# A helical minibinder against a DUF7674 domain

Near the C-terminus of the target, a DUF7674 domain-containing protein from Gammaproteobacteria, a tryptophan presents its broad indole ring beside a methionine. Nearby lies a helix that mixes acidic and hydrophobic side chains. A 68-residue minibinder was varied against this surface, with each step compared with the parent sequence, meaning the best design up to that point. Nothing was measured: all structures and outcomes came from computational prediction.

Target sequence: MEFLGYGAQDFMYTEKMETFSQFTTNAIKRFDERTVKAHFEYMSNKLKQASKVEAEYIDVYYVESLMWDIKDKKAKQWGWSLLPNNLRALYREMWGDSDF

Starting binder: SNHPMFAKVKASMLVAALREKVKTKSPEHQRRFEELAAEFNRMEAAGASEEEFAPLVEKLKALLRAVR

Computed backbone of the complex, before any changes:
Amino acid sequence: MEFLGYGAQDFMYTEKMETFSQFTTNAIKRFDERTVKAHFEYMSNKLKQASKVEAEYIDVYYVESLMWDIKDKKAKQWGWSLLPNNLRALYREMWGDSDF
Amino acid sequence: SNHPMFAKVKASMLVAALREKVKTKSPEHQRRFEELAAEFNRMEAAGASEEEFAPLVEKLKALLRAVR
Repeated sequence: MEFLGYGAQDFMYTEKMETFSQFTTNAIKRFDERTVKAHFEYMSNKLKQASKVEAEYIDVYYVESLMWDIKDKKAKQWGWSLLPNNLRALYREMWGDSDF
Repeated sequence: SNHPMFAKVKASMLVAALREKVKTKSPEHQRRFEELAAEFNRMEAAGASEEEFAPLVEKLKALLRAVR
């Protein structure tokens, strides 16, 4: 499924992206380093190759929903420490500096 | 980046986050939030474009950074 779709495909693409973000968040909650690094590397590389539109999808539906519901500060700080720089920059652009 | 695309969605997410954060902040910050939330509601009701929402996203981000 293309990241550049519109209409119904945009809805399906965004839902899959948010679901993937939740899978990454769950892996962070259980301190699954291998899974988290694999997910972050995949999305970081995808962002590097992304068009303008794809980058906004990644920003809004993957990065901006990532970790937001984690209440355990140790887990959130740990996940932040693994977050690649380009994804971290998107997180900061939306939410500001991390308190962790 | 701050492209106009998805500006309405970004504004909506910022309003939701700010609504909770400002509850414990100064009356000045709460008043500013109410102004921006009202602006969002008017623009949404009027069917404003993504380009029209982009300046509102910047105002919401500024408030979020001010209240942390």

## 1. S1N, F6Y and K61L

Three binder residues were swapped together. Ser1 only grazed the target, Phe6 in helix 1 lay against target Glu56, Tyr57, Val60 and Tyr61, and Lys61 in helix 3 rested on target Met94. Once the swaps were made, the predicted interaction was undermined. No reliable pose emerged, and the loss could not be assigned to any one swap.

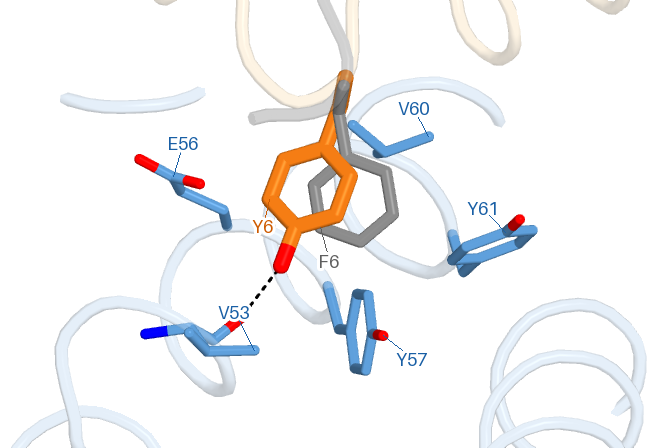
F6Y beside target Glu56, Tyr57, Val60 and Tyr61, with the old side chain gray, the new one orange and target residues blue. Each close-up shows one of several predicted models, with close polar atoms joined by dashes; the description keeps to bonds found in a majority of the models.

## 2. R31Q

Binder Arg31, in helix 2, had no lasting contact with the target. R31Q left the design an about equally good binder in the model. Glutamine made no contact either, so this charge appeared dispensable. The parent sequence was retained.

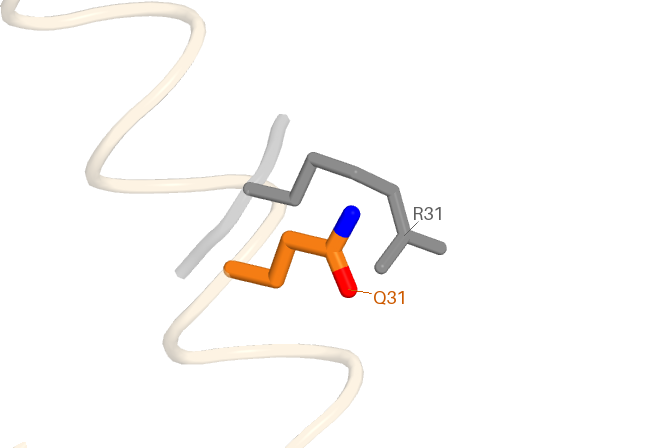
R31Q, with no target residue near enough to draw.

## 3. H3Y

His3, in the binder's N-terminal loop, leaned on target Glu56. H3Y, when placed in the parent sequence, shifted predicted binding unfavorably. The variant had no dependable placement and was dropped. The larger ring may have fitted poorly beside the carboxylate.

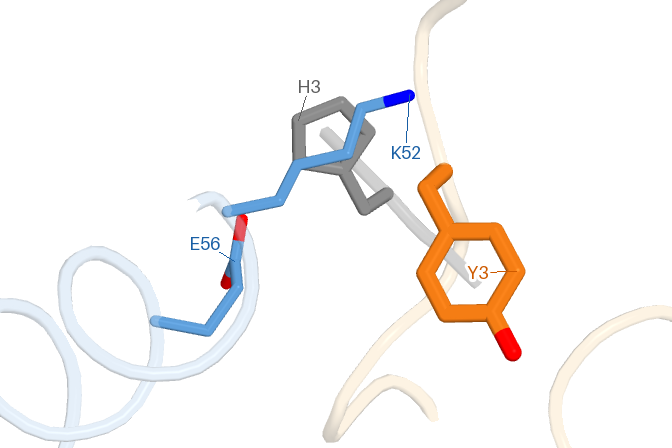
H3Y laid onto the parent's pose, near target Lys52 and Glu56.

## 4. K10N

Binder Lys10, in helix 1, formed salt bridges with target Glu56 and Asp59 and lay against Val60. With K10N, the modelled complex was less stable, and its geometry uncertain. Asparagine is short and neutral, so it probably replaced neither the ion pairs nor the packing of lysine's hydrocarbon stem. Lys10 stayed.

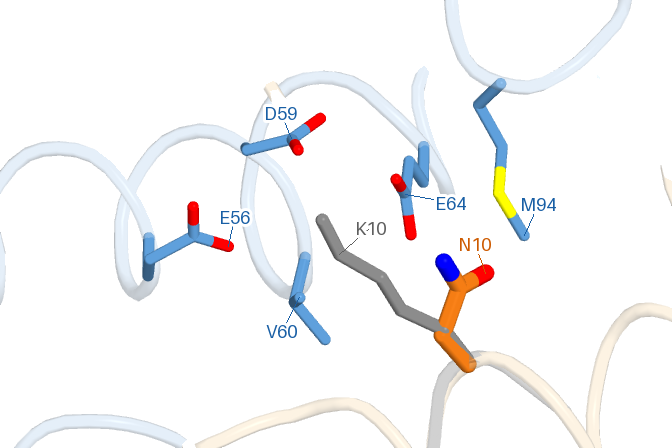
K10N laid onto the parent's pose, among target Glu56, Asp59, Val60, Glu64 and Met94.

## 5. F6Y

This step tested F6Y alone, on the binder ring that touched target Glu56, Tyr57, Val60 and Tyr61. With the swap introduced, predicted affinity fell, and no convincing pose was found. One added hydroxyl thus sufficed for a loss, perhaps because the patch offered it neither room nor a hydrogen-bonding partner. The swap was discarded.

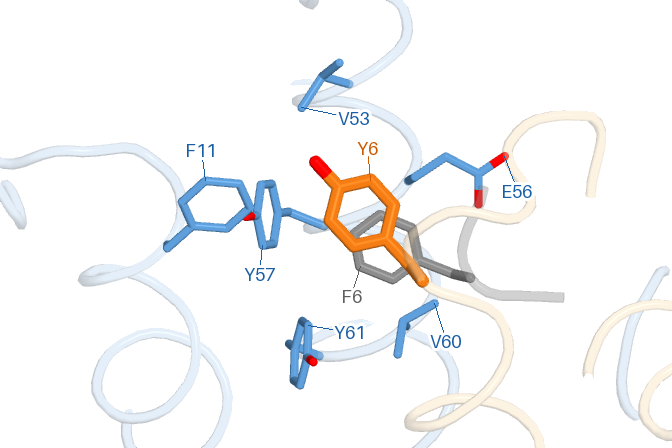
F6Y with target Phe11, Val53, Glu56, Tyr57, Val60 and Tyr61.

## 6. L64S

Binder Leu64, in helix 3, packed against target Trp95. The computed effect of L64S on binding was detrimental. The model could not settle the variant on the target, and leucine was kept. A small polar serine would likely leave bare the part of the indole that leucine had covered.

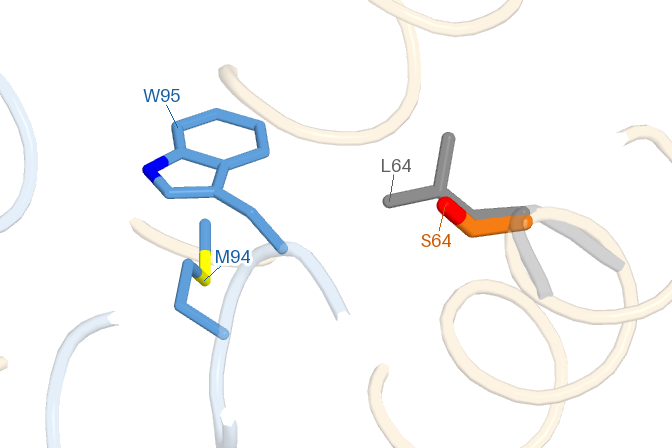
L64S laid onto the parent's pose, beside target Met94 and Trp95.

## 7. M5I, L14A and R68Y

In the binder, loop residue Met5 touched target Val53, Leu14 in helix 1 touched target Met94, and the terminal Arg68 had no steady partner. Once all three were swapped, the modelled interaction was weakened, leaving no trustworthy pose, and the set was rejected. Shortening Leu14 plausibly cost hydrophobic contact, but none of these swaps was tested alone.

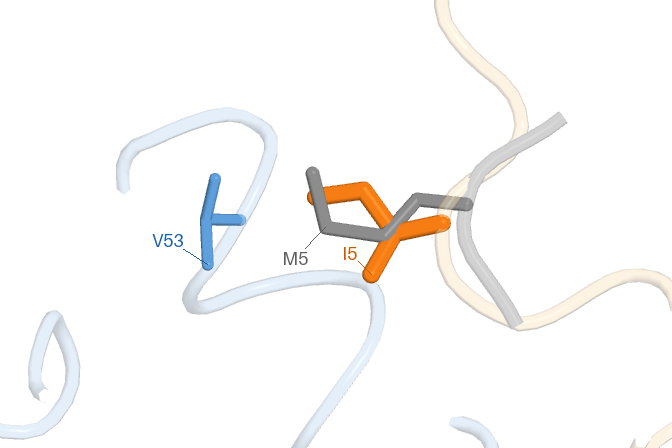
M5I laid onto the parent's pose, next to target Val53.

## 8. F6M

Binder Phe6, seated against target Glu56, Tyr57, Val60 and Tyr61, was next exchanged for a flexible hydrophobic chain. F6M left a weaker predicted binder with no well-defined pose, and was dropped. Since tyrosine had also lost ground, the patch seemed to prefer the particular shape of a flat, unsubstituted ring.

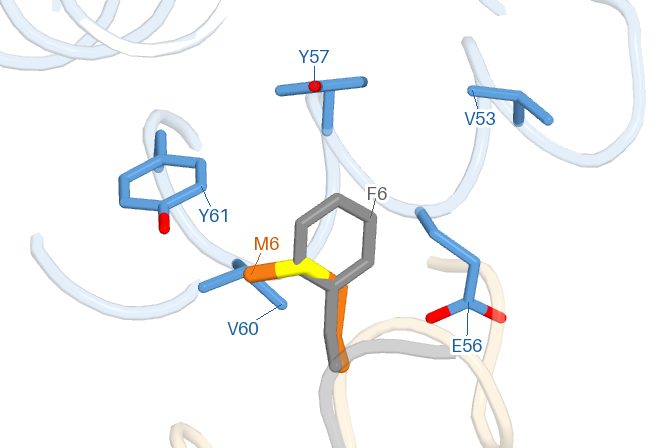
F6M laid onto the parent's pose, with target Val53, Glu56, Tyr57, Val60 and Tyr61.

## 9. M13R, A17S and K21R

Along binder helix 1, Met13 touched target Met94, Ala17 touched target Trp95, and Lys21 had no regular partner. The three swaps, placed in the parent sequence, shifted predicted binding favorably and were carried forward.

Arg13 formed salt bridges with target Glu18 and Glu64 and a hydrogen bond to the backbone of Val60. Ser17 stayed against Trp95, and Arg21 paired with target Asp99, while binder Lys10 lost its bridge to Glu56. A guanidinium group can serve several acceptors at once, which made Arg13 an attractive explanation, although its share was not isolated.

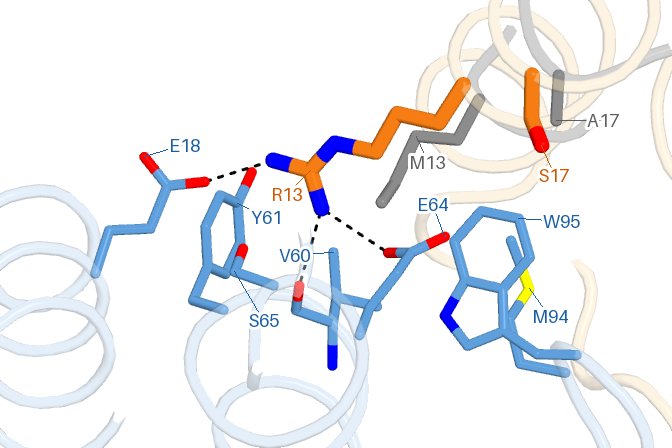
M13R and A17S with target Glu18, Val60, Glu64, Met94 and Trp95.

## 10. R68Q

By now the binder's terminal Arg68 rested on target Ser98. When the binder acquired R68Q, the complex was predicted to be more stable. Gln68 kept that packing and added hydrogen bonds to Ser98 and the backbone of Trp95. Its shorter reach and its amide, both donor and acceptor, probably suited this stretch of the target. The variant became the parent sequence.

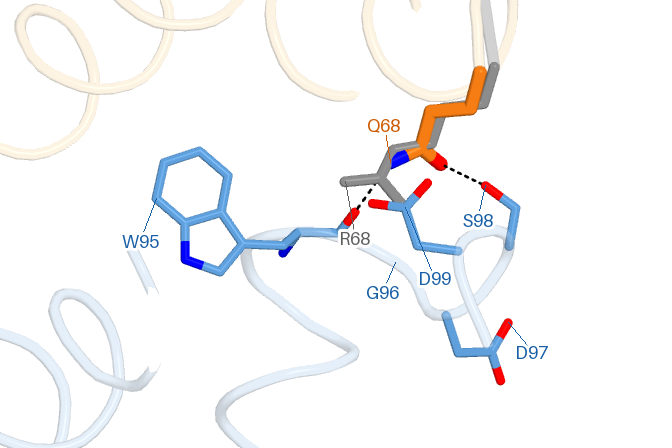
R68Q beside target Trp95, Gly96, Asp97, Ser98 and Asp99.

## 11. E34Q

Binder Glu34, in helix 2, did not engage the target. With E34Q introduced, computed affinity held roughly steady. Gln34 also lay clear of the interface, where removing a charge apparently mattered little. The swap was not adopted at this step.

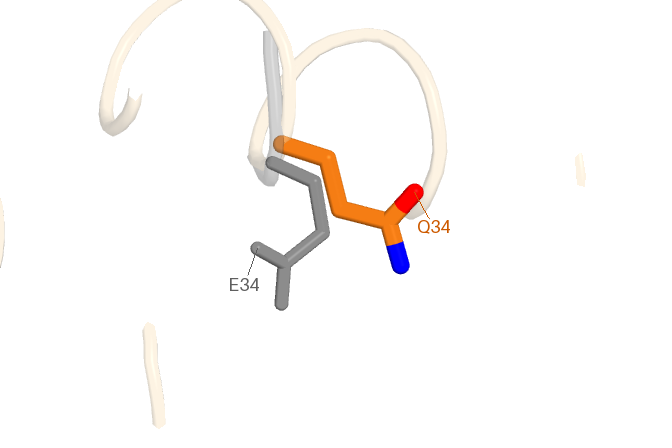
E34Q, with no target residue in drawing range.

## 12. A54K

Binder Ala54, in helix 3, had no persistent target contact. The predicted effect of A54K on binding was favorable, and it joined the parent sequence.

Lys54 had no steady contact either, but the binder's N-terminal region shifted. Pro4 gained packing on target Tyr57, and Val9 and Lys10 on Val60, while Ser1 lost hydrogen bonds to Glu56 and Asp59, and His3 left Glu56. The benefit may have been indirect, and the contacts did not reveal how lysine caused it.

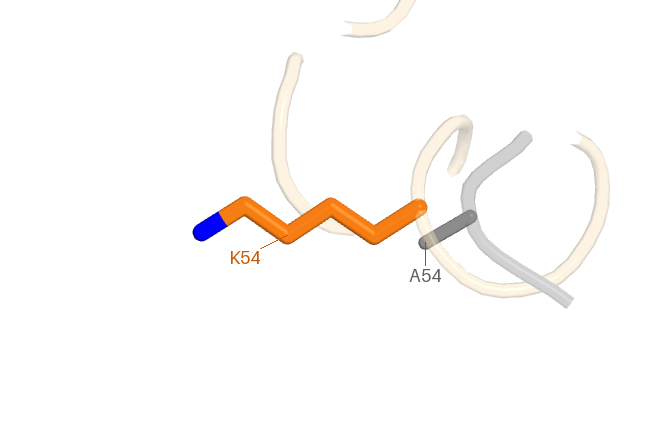
A54K, with no target residue close enough to show.

## 13. F6L, V9K and K61L

Binder Phe6 still occupied its patch, and Val9 lay on target Val60. Binder Lys61 packed on target Met94 and held Glu93 through a salt bridge and a backbone hydrogen bond. Once the three swaps were made, the predicted interaction was severely undermined, and no credible pose remained.

The rejected set removed an aromatic ring, put a charge against a hydrophobic residue and eliminated an ion pair. Any or all could have contributed.

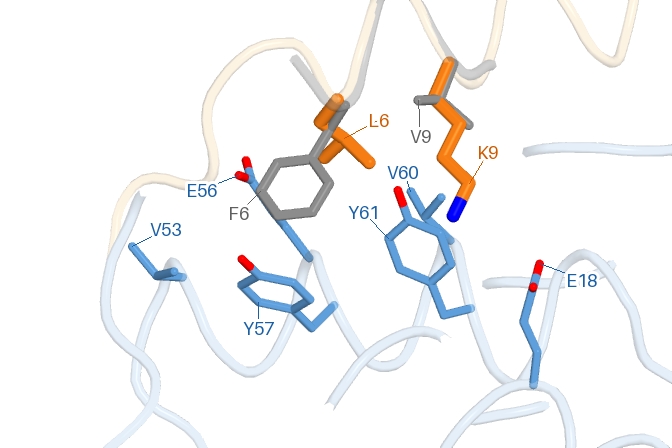
F6L and V9K laid onto the parent's pose, with target Glu18, Glu56, Tyr57, Val60 and Tyr61.

## 14. R21K, E34Q and M43L

Binder Arg21 now only brushed target Asp99, while Glu34 and Met43 in helix 2 had no steady partners. These swaps left a stronger predicted binder, and all were kept. None of the new side chains held a target contact, so the interface offered no explanation. E34Q alone had been neutral in an earlier parent, and the return to Lys21 suggested that the Asp99 bridge was unnecessary.

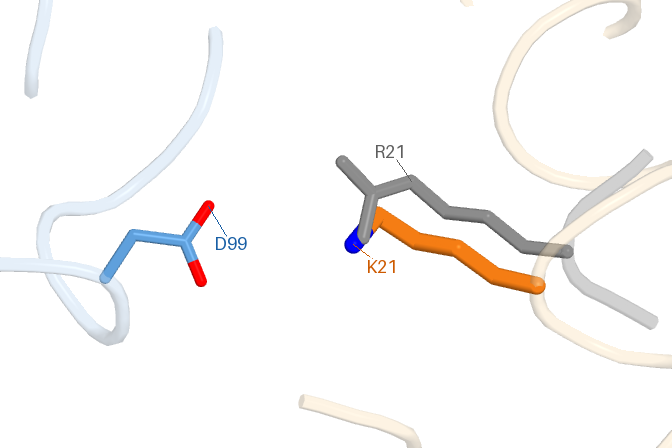
R21K near target Asp99.

## 15. A16E

Binder Ala16 sat in helix 1 without a regular target contact. A16E, placed in the parent sequence, left predicted binding about where it was. Glu16 found no partner and presumably pointed away from the target's carboxylates. Alanine was retained.

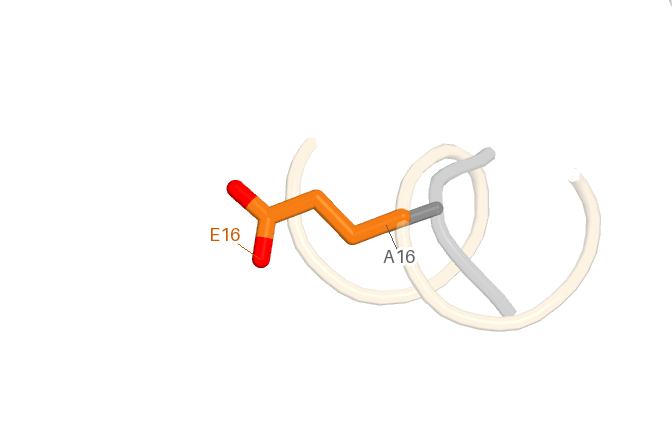
A16E, with no target residue near enough to appear.

## 16. E50D

Binder Glu50, in helix 3, made no sustained contact with the target. With E50D, the modelled complex was about as stable as before. Aspartate kept the charge and likewise stayed off the interface, and the parent sequence stood.

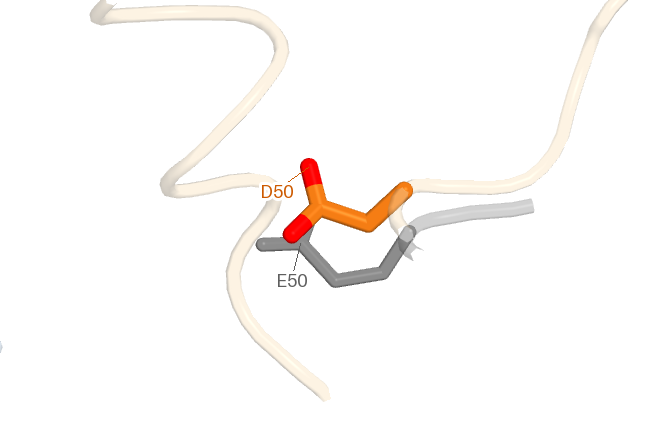
E50D, with no target residue within drawing distance.

## What the target favored

The best design came from step 14 and carried M13R, A17S, E34Q, M43L, A54K and R68Q. Its predicted binding was far better than that of the start, and its interface was modelled with confidence.

Final binder: SNHPMFAKVKASRLVASLREKVKTKSPEHQRRFQELAAEFNRLEAAGASEEEFKPLVEKLKALLRAVQ

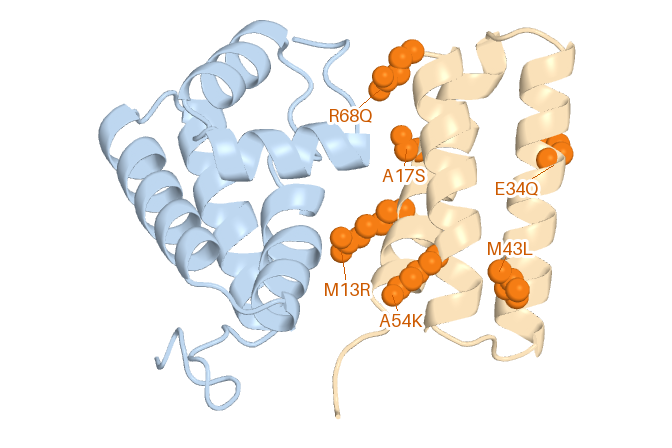
The final complex, with the target pale blue, the binder pale orange and side chains that differ from the start as orange spheres.

The predictions favored two hydrophobic anchors. At one, binder Phe6 met target Tyr57, Val60 and Tyr61, supported by Pro4 and Val9. At the other, binder Leu14 and Leu64, with the small Ser17, covered target Met94 and Trp95.

Around these anchors, the models favored long basic side chains facing acids: binder Lys10 with target Asp59 and Glu64, Arg13 with Glu18 and Glu64, and Lys61 with Glu93. Binder Arg65 bonded to the backbone of target Arg92 and Glu93, and a neutral amide at binder position 68 suited the Trp95 backbone and Ser98.

The predictions argued against replacing binder Phe6, even with tyrosine, against tyrosine at position 3, and against short polar residues at positions 10 and 64. Binder Glu58 remained close to the like charge of target Glu93, a possible liability that went untested.